# Side-chain changes in a nanobody designed against a YbaB/EbfC protein

The target is a YbaB/EbfC family nucleoid-associated protein from unclassified Elusimicrobiota.

Target sequence: MFDKMKDMLELKKKAEQLKKELDGLKFASEDSLVKTEVNASLEVLAVEIKGDLDSLDKNKVQESIKENINKAFRNAQLEAAKRAMGMGF

Starting nanobody, numbered sequentially along the chain: QVQLQESGGGLVQAGGSLRLSCAASERNISNDAVGWYRQAPGKEREFVATIVANGDTWYADSVKGRFTISRDNAKNTVYLQMNSLKPEDTAVYYCAALNLLRRSYIPYWGQGTQVTVSS

Predicted structure:
């Protein structure tokens, strides 16, 4: 019983260490309208809109934000999965 | 909370093939990273293969070219196709699922399925 509880506590510690590592891994995606940044724990860290908002097409900017966040997340998910599944859980 | 059940194990001669299934219930795993691990008697559990939500895959060097991981989201199931099996592949095979979107980094494990490769 104590051995099983100790194994579960060690697993939780590994998961917390993994989250800290993933928080520090950053991925960016950028085009002519926006630049986005996320981390490997799948949080959006920054969205930058380039240029003057008054001169930009609102719908085009919104679509560009979506596309660049999703592109950065795809890279973040791969790295997070490789780190998580490689930890020997 | 997800429940994972492995199946498809058994006894096979060297050079043969098996297809393992990891069926999930209680929760959809289409956005999970799902991996296969194996543990032979007296050895530590080792990584075999993983597939992530976008379909990308990663394999241990010892199984590259022989094993293929795949996903059927409609059946909520991940597969491990094992070809050109060797006695060294004998182990209990476990699947594990991790949903990185839930901010919990503790994987859920299946119960395991025995694969035995005879010479």

All structures and outcomes here are computed predictions, with nothing measured in the laboratory.

1. For G35→K + L101→V, the predicted binding outlook is negative. The binder gains a long, charged side chain in CDR1 and shortens a hydrophobic one in CDR3. Neither this mutant nor the starting design is placed reliably on the target, so contacts cannot explain the decline. The starting design remains the incumbent, the best design so far.

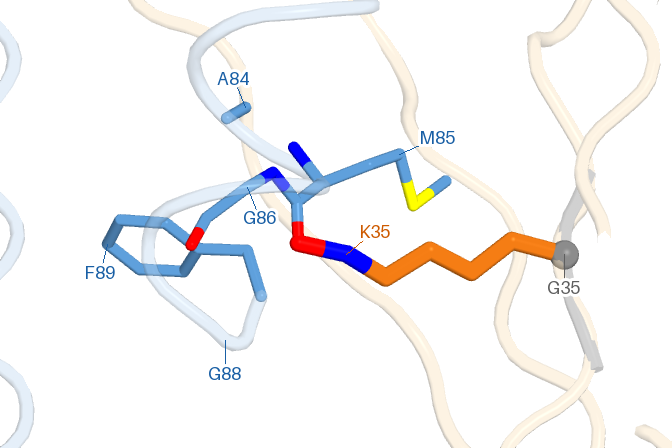
G35→K near target A84, M85 and F89, with the old binder laid onto the new pose, the old side chain gray, the new one orange and target residues blue. Each close-up shows one of several predicted models, with close polar atoms joined by dashes; the description keeps to bonds found in a majority of the models.

2. V34→A + L98→I seems to leave predicted affinity about the same. Both changes are conservative, trimming a CDR1 side chain and moving the branch point of one in CDR3. The binder still has no dependable placement, and neither change is kept.

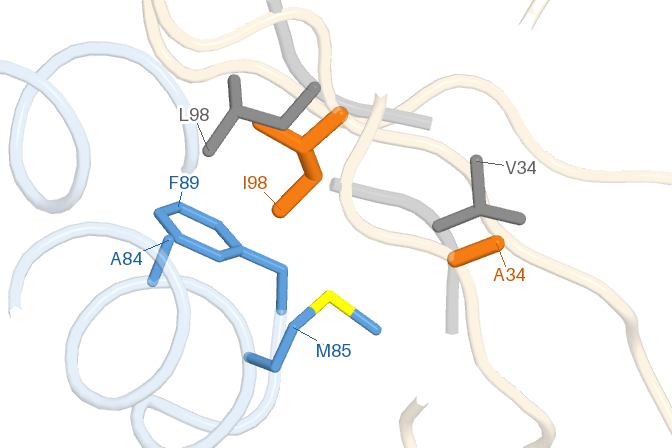
L98→I and V34→A, with target A84, M85 and F89.

3. Carrying W58→L + L101→R, the binder is predicted to bind more strongly than the incumbent. A defined pose emerges, in which L58 of CDR2 grazes target K82 and G86, while R101 has no consistent partner. Removing the bulky indole may let CDR2 approach the target, although the two effects cannot be separated. Both changes are carried forward.

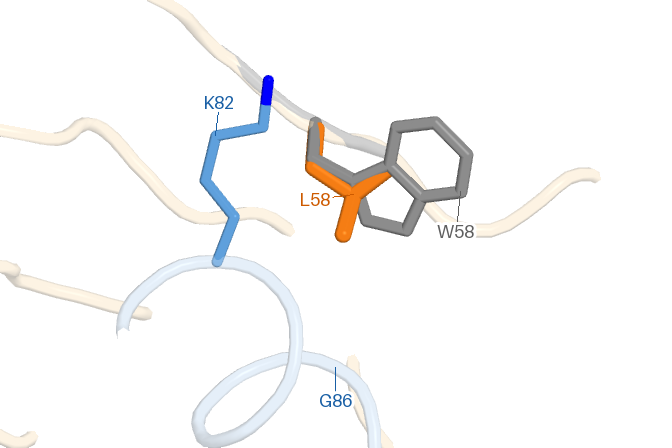
W58→L beside target K82 and G86, with the old binder laid onto the new pose.

4. When binding is modelled for A53→K + A96→F, the pair hurts it. In the incumbent, A53 of CDR2 brushes target L78, and A96 of CDR3 brushes target M85. The mutant loses its reliable placement, perhaps because much larger side chains fit poorly this close to the target helix. It is discarded.

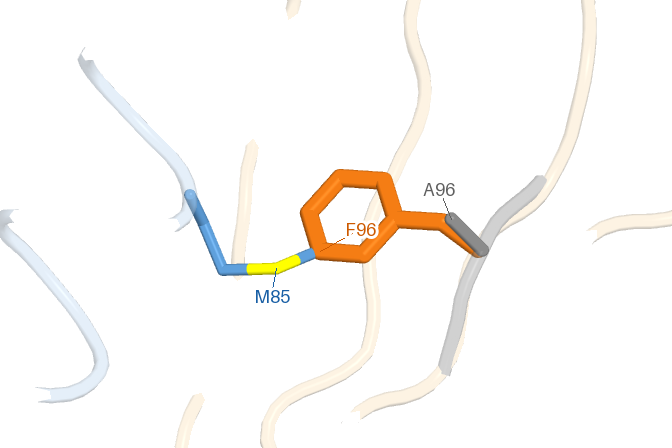
A96→F beside target M85, with the mutant laid onto the earlier pose.

5. The computed outlook for V52→I + N54→A + L98→V is positive. The pose shifts: binder V52 lay against target L78 and K82, whereas I52 covers R74, Q77 and L78. A54 gives up the asparagine's contact with target L78, and V98 meets target A84 where leucine met A81 and M85. In the binder framework, Y37 trades its hydrogen bond to the backbone of target M85 for bonds to those of K82 and G86, and F47 leaves target M85 and G86. The nonpolar side chains may fit the helix better in this arrangement. This mutant becomes the incumbent.

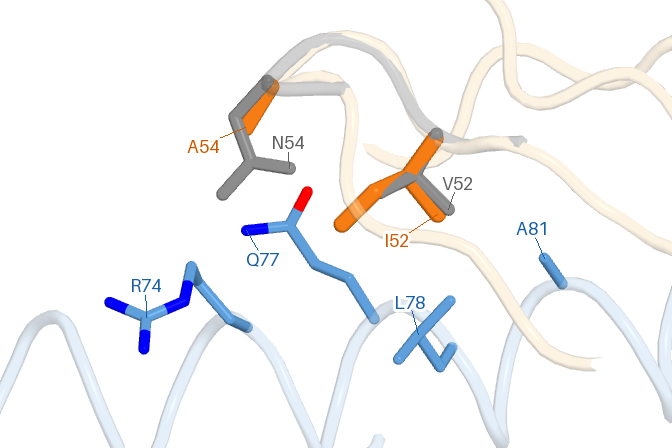
V52→I and N54→A with target R74, Q77, L78 and A81, the old binder laid onto the new pose.

6. D56→W + P107→F seems to diminish predicted affinity greatly. In CDR2, W56 still rests on target R74 and L78 but cannot form the aspartate's salt bridge with R74. In CDR3, F107 meets target A84 where proline met M85, and binder I106 loses target L11. The missing charge pair and the loss of proline's rigidity are both plausible costs. The incumbent stands.

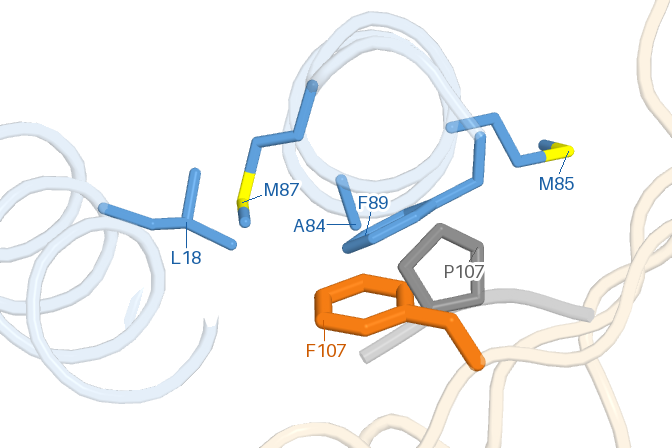
P107→F among target L18, A84, M85, M87 and F89.

7. With L58→W + V98→L, the modelled interaction is far weaker than the incumbent's. Both changes restore starting residues. W58 reaches target L78 as well as K82, but L98 only skims target A84 and M85, where valine sat firmly on A84. Binder Y37 loses its hydrogen bonds to the target backbone, suggesting that the added bulk disturbs the neighbouring fit. Neither reversion is kept.

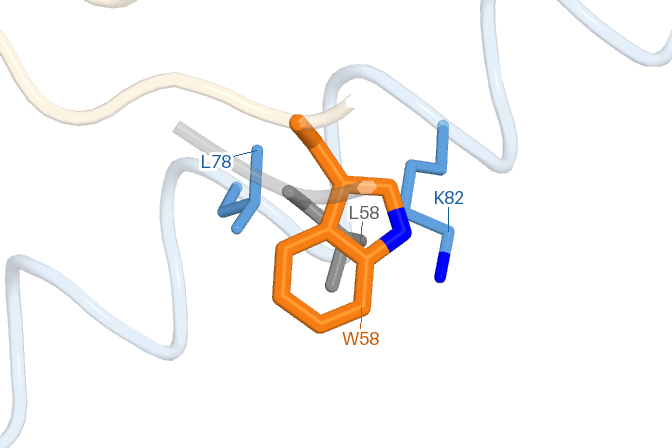
L58→W beside target L78 and K82.

8. In the prediction for G35→V + D56→I, binding suffers badly. Binder G35 lay at the edge of target M85, and D56 paired with target R74, but the mutant has no trustworthy pose. Isoleucine cannot supply the charge, and valine may crowd a site that had no side chain. The incumbent is unchanged.

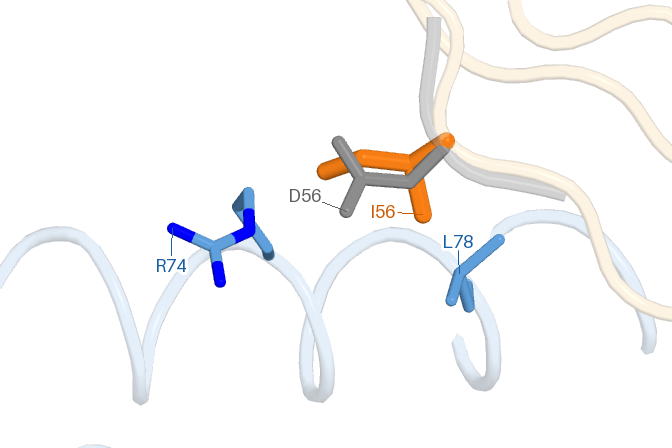
D56→I beside target R74 and L78, with the mutant laid onto the earlier pose.

9. For L58→F + L100→R, the predicted outlook is strongly negative. Binder L58 rested on target K82, and L100 of CDR3 on target Q77, A80 and A81. The two alanines form a shallow nonpolar patch that probably suits leucine better than charged arginine, and an aromatic ring at binder position 58 may add to the cost. The mutant cannot be placed reliably and is dropped.

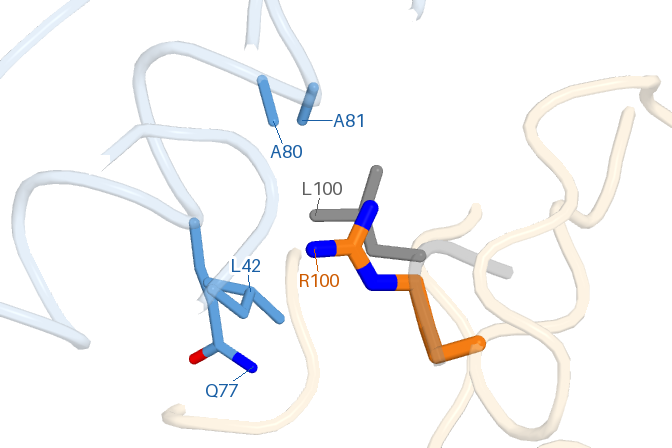
L100→R with target L42, Q77, A80 and A81.

10. R103→Q + Y105→D appears to lower computed affinity. Binder R103 formed hydrogen bonds to the backbone of target S41 and L42 and a salt bridge with E43, whereas Q103 merely grazes target K19. Binder Y105 lay on target L18, K19 and L22, whereas D105 finds no lasting contact, as might be expected of a charge facing leucines. Binder V98 also loses target A84. Neither change is retained.

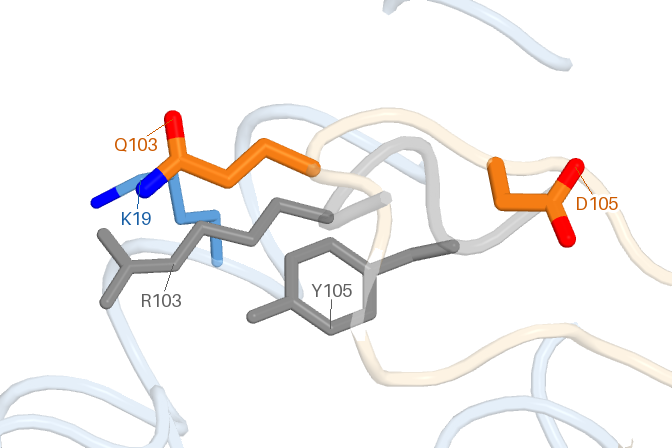
Y105→D and R103→Q with target K19, the old binder laid onto the new pose.

11. Carrying D56→K + L58→F, the binder is expected to bind far more weakly than the incumbent. Lysine puts a positive charge where aspartate paired with target R74, and phenylalanine replaces the leucine on target K82. Repulsion is a reasonable inference, but no dependable pose is available to show it. The incumbent stays.

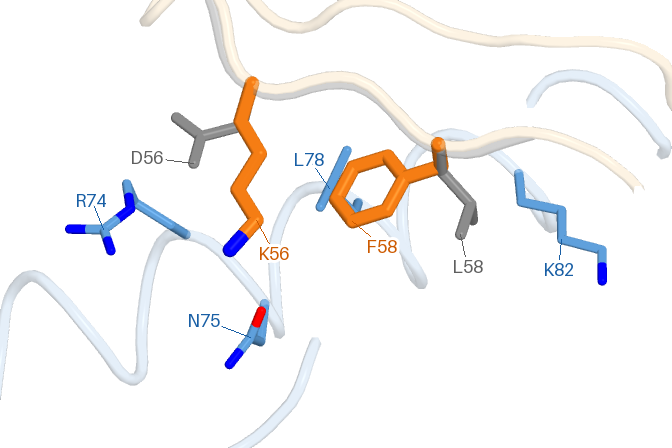
D56→K and L58→F with target R74, N75, L78 and K82, the mutant laid onto the earlier pose.

12. When binding is modelled for L58→E + S104→P, the pair helps it. Binder E58 turns a simple contact with target K82 into a salt bridge, although it lies near the like charge of target E79. In CDR3, P104 settles against target A15, which serine hardly reached, and may stiffen the loop. Binder P107 gains target A84, while Y37 loses its bond to target G86 and Y105 its contact with target K19. Both changes enter the incumbent.

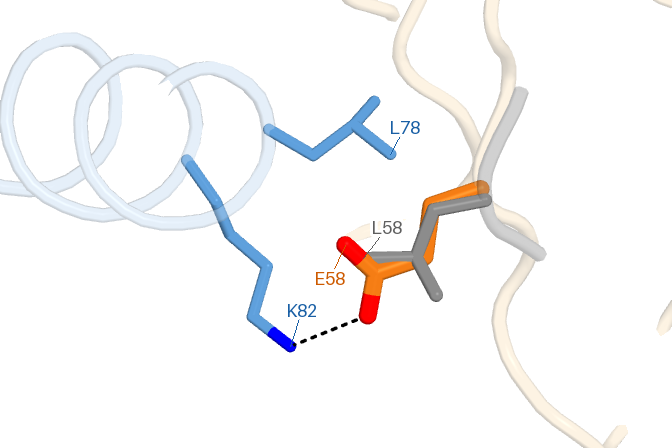
L58→E beside target L78 and K82.

13. The computed outlook for I52→D + L100→N + Y105→F is very poor. Binder I52, on target R74, Q77 and L78, and binder L100, on target Q77, A80 and A81, both become polar. Y105, on target L18 and L22, loses only its hydroxyl. Reduced hydrophobic cover of the helix seems the likelier cause, though the mutant has no reliable pose. It is set aside.

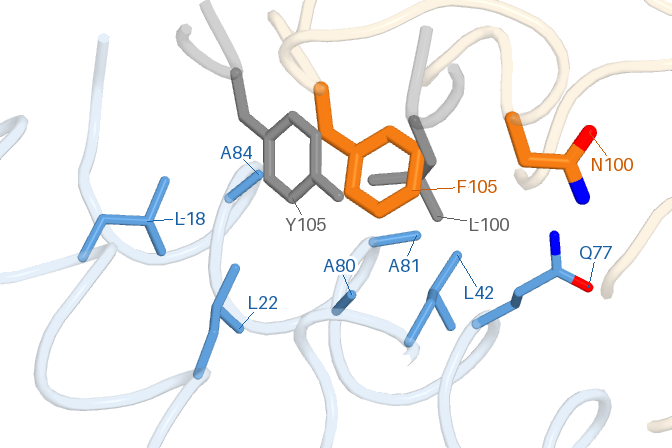
Y105→F and L100→N with target L18, L22, Q77, A80 and A81.

14. T57→V + L100→N seems to diminish predicted affinity. Binder position 57 brushes target L78 with either side chain. N100, however, only skims target L42 and Q77, giving up the leucine's seat on A80 and A81. This loss probably outweighs the restored bond from binder Y37 to target G86 and a new contact between binder Y105 and target A80. The incumbent holds.

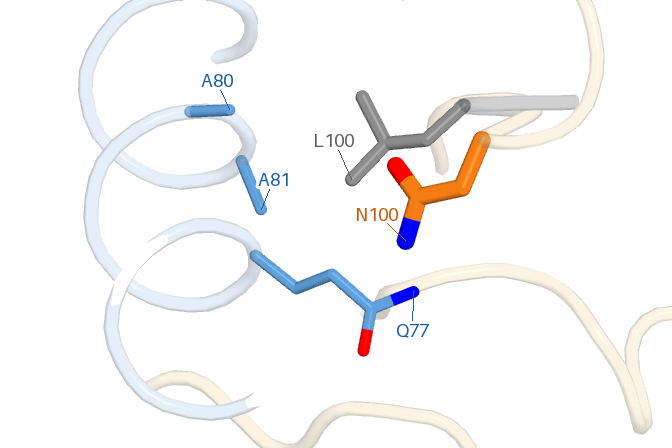
L100→N beside target Q77, A80 and A81.

15. With I52→V + A54→S, the modelled interaction is weaker than the incumbent's. Binder I52 and A54 both touch target R74 in the incumbent. V52 keeps only target Q77 and L78, and S54 just reaches Q77. Uncovering the arginine's long side chain may explain the decline, despite a new contact between binder R103 and target K19. Neither change is kept.

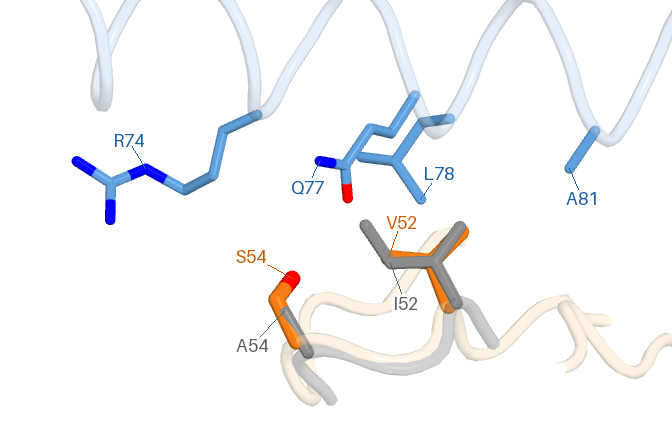
I52→V and A54→S with target R74, Q77, L78 and A81.

16. Modelled binding is badly hurt by L100→Y + P107→I. Binder Y100 retains the leucine's contacts and adds hydrogen bonds to the backbone of target Q77 and A81. I107 keeps target A84 and exchanges M85 for F89, while binder Y37 regains its bond to target G86. These contacts do not explain so large a decline. The mutant is discarded.

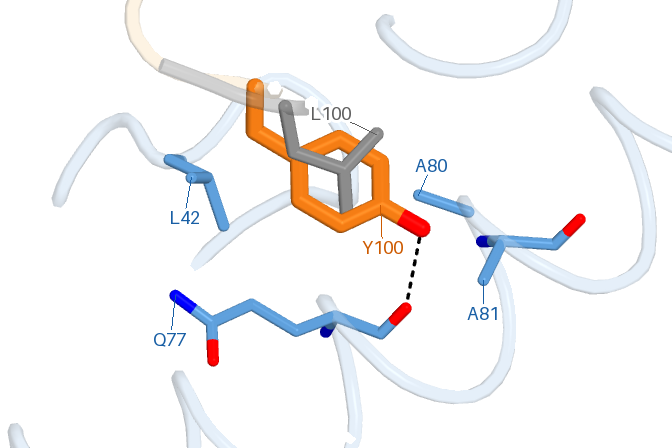
L100→Y with target L42, Q77, A80 and A81.

17. For I52→F + R103→Y + I106→L, the predicted outlook is strongly negative. A ring may be too large for the place of binder I52 on target R74, Q77 and L78, and tyrosine may not reproduce the bond from R103 to the backbone of target S41. Binder I106 had only marginal contact with target L11. Without a credible pose, the cause remains uncertain. The incumbent stands.

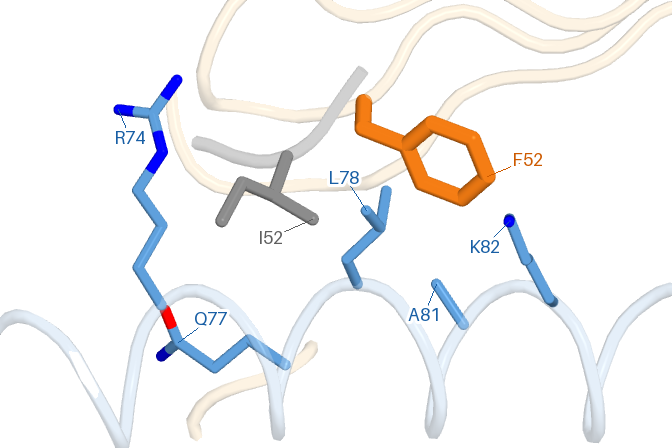
I52→F among target R74, Q77, L78, A81 and K82.

18. E58→D + Y105→V seems to enhance predicted affinity. The shorter D58 keeps the salt bridge with target K82 and is no longer close to target E79, which plausibly relieves repulsion. V105 stays on target L18 but releases L22. Binder R101 now rests on target L42, while P107 leaves target A84. Both changes are carried forward.

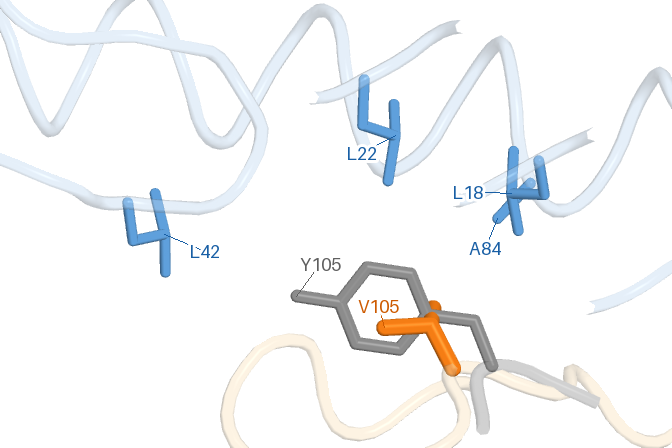
Y105→V with target L18, L22, L42 and A84.

19. Carrying D56→E + A96→M, the binder is predicted to bind more weakly than the incumbent. E56 preserves the salt bridge with target R74 and the contact with L78. M96 extends beyond the alanine's contact with target M85 to reach F89, while binder framework residue W109 moves from target M85 to G88. Crowding around M85 is a possible cause, consistent with the earlier mutant containing A96→F. Neither change is kept.

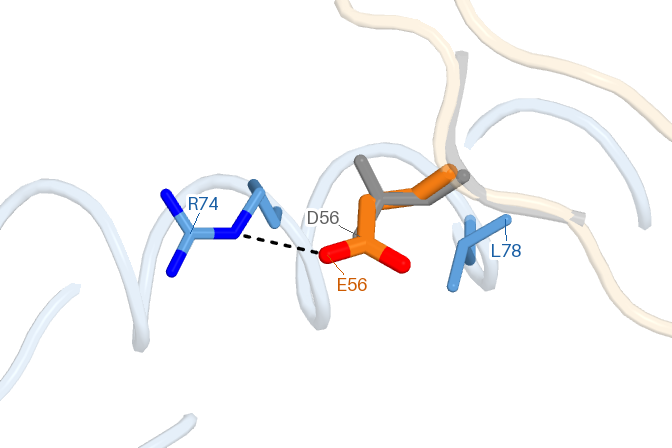
D56→E beside target R74 and L78.

The best design overall is mutant 18, which differs from the start by V52→I + N54→A + W58→D + L98→V + L101→R + S104→P + Y105→V. Its predicted binding is far better than that of the starting design, and its interface is modelled with moderate confidence.

Final sequence: QVQLQESGGGLVQAGGSLRLSCAASERNISNDAVGWYRQAPGKEREFVATIIAAGDTDYADSVKGRFTISRDNAKNTVYLQMNSLKPEDTAVYYCAAVNLRRRPVIPYWGQGTQVTVSS

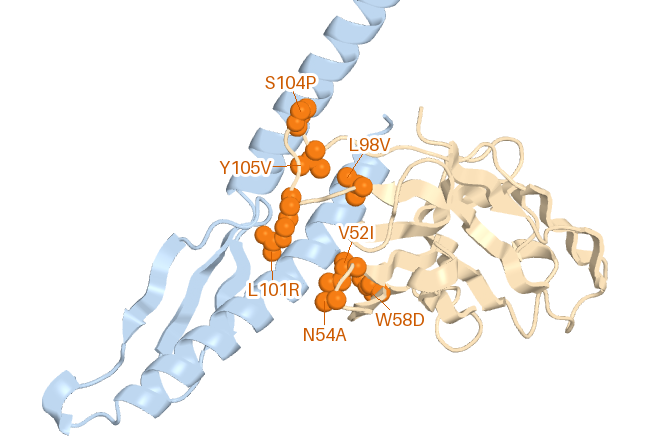
The whole final complex, with the target pale blue, the binder pale orange and side chains that differ from the start as orange spheres.

Because every mutant combines changes, the preferences at individual positions are inferences. The predictions favor a binder that covers the target helix from R74 to M85 with compact nonpolar side chains and meets its positive charges with short acidic ones. In CDR2, this means aspartates at 56 and 58, facing target R74 and K82, and isoleucine at 52, supported by alanine at 54. In CDR3, it means leucine at 100 over target Q77, A80 and A81, with small A96 and rigid P107 around target M85. The binder framework contributes too: Y37 and W109 touch target M85, Y37 bonds to the backbone of target K82, and F47 joins CDR2 residue T50 against that lysine. Further along the interface, binder R101 and R103 engage the target loop at L42 and S41, while nonpolar V105 and I106 meet target L18 and L11.

The predictions disfavor removing or reversing the charge at binder position 56, aromatic rings at 58, polar or charged replacements at 100, and larger side chains at 35, 96 or 107. Departures from I52 or R103 also accompany weaker predicted binding. Extra contacts from a bulkier residue are no assurance of improvement, and the designs that fare best pair complementary charges with side chains of modest size.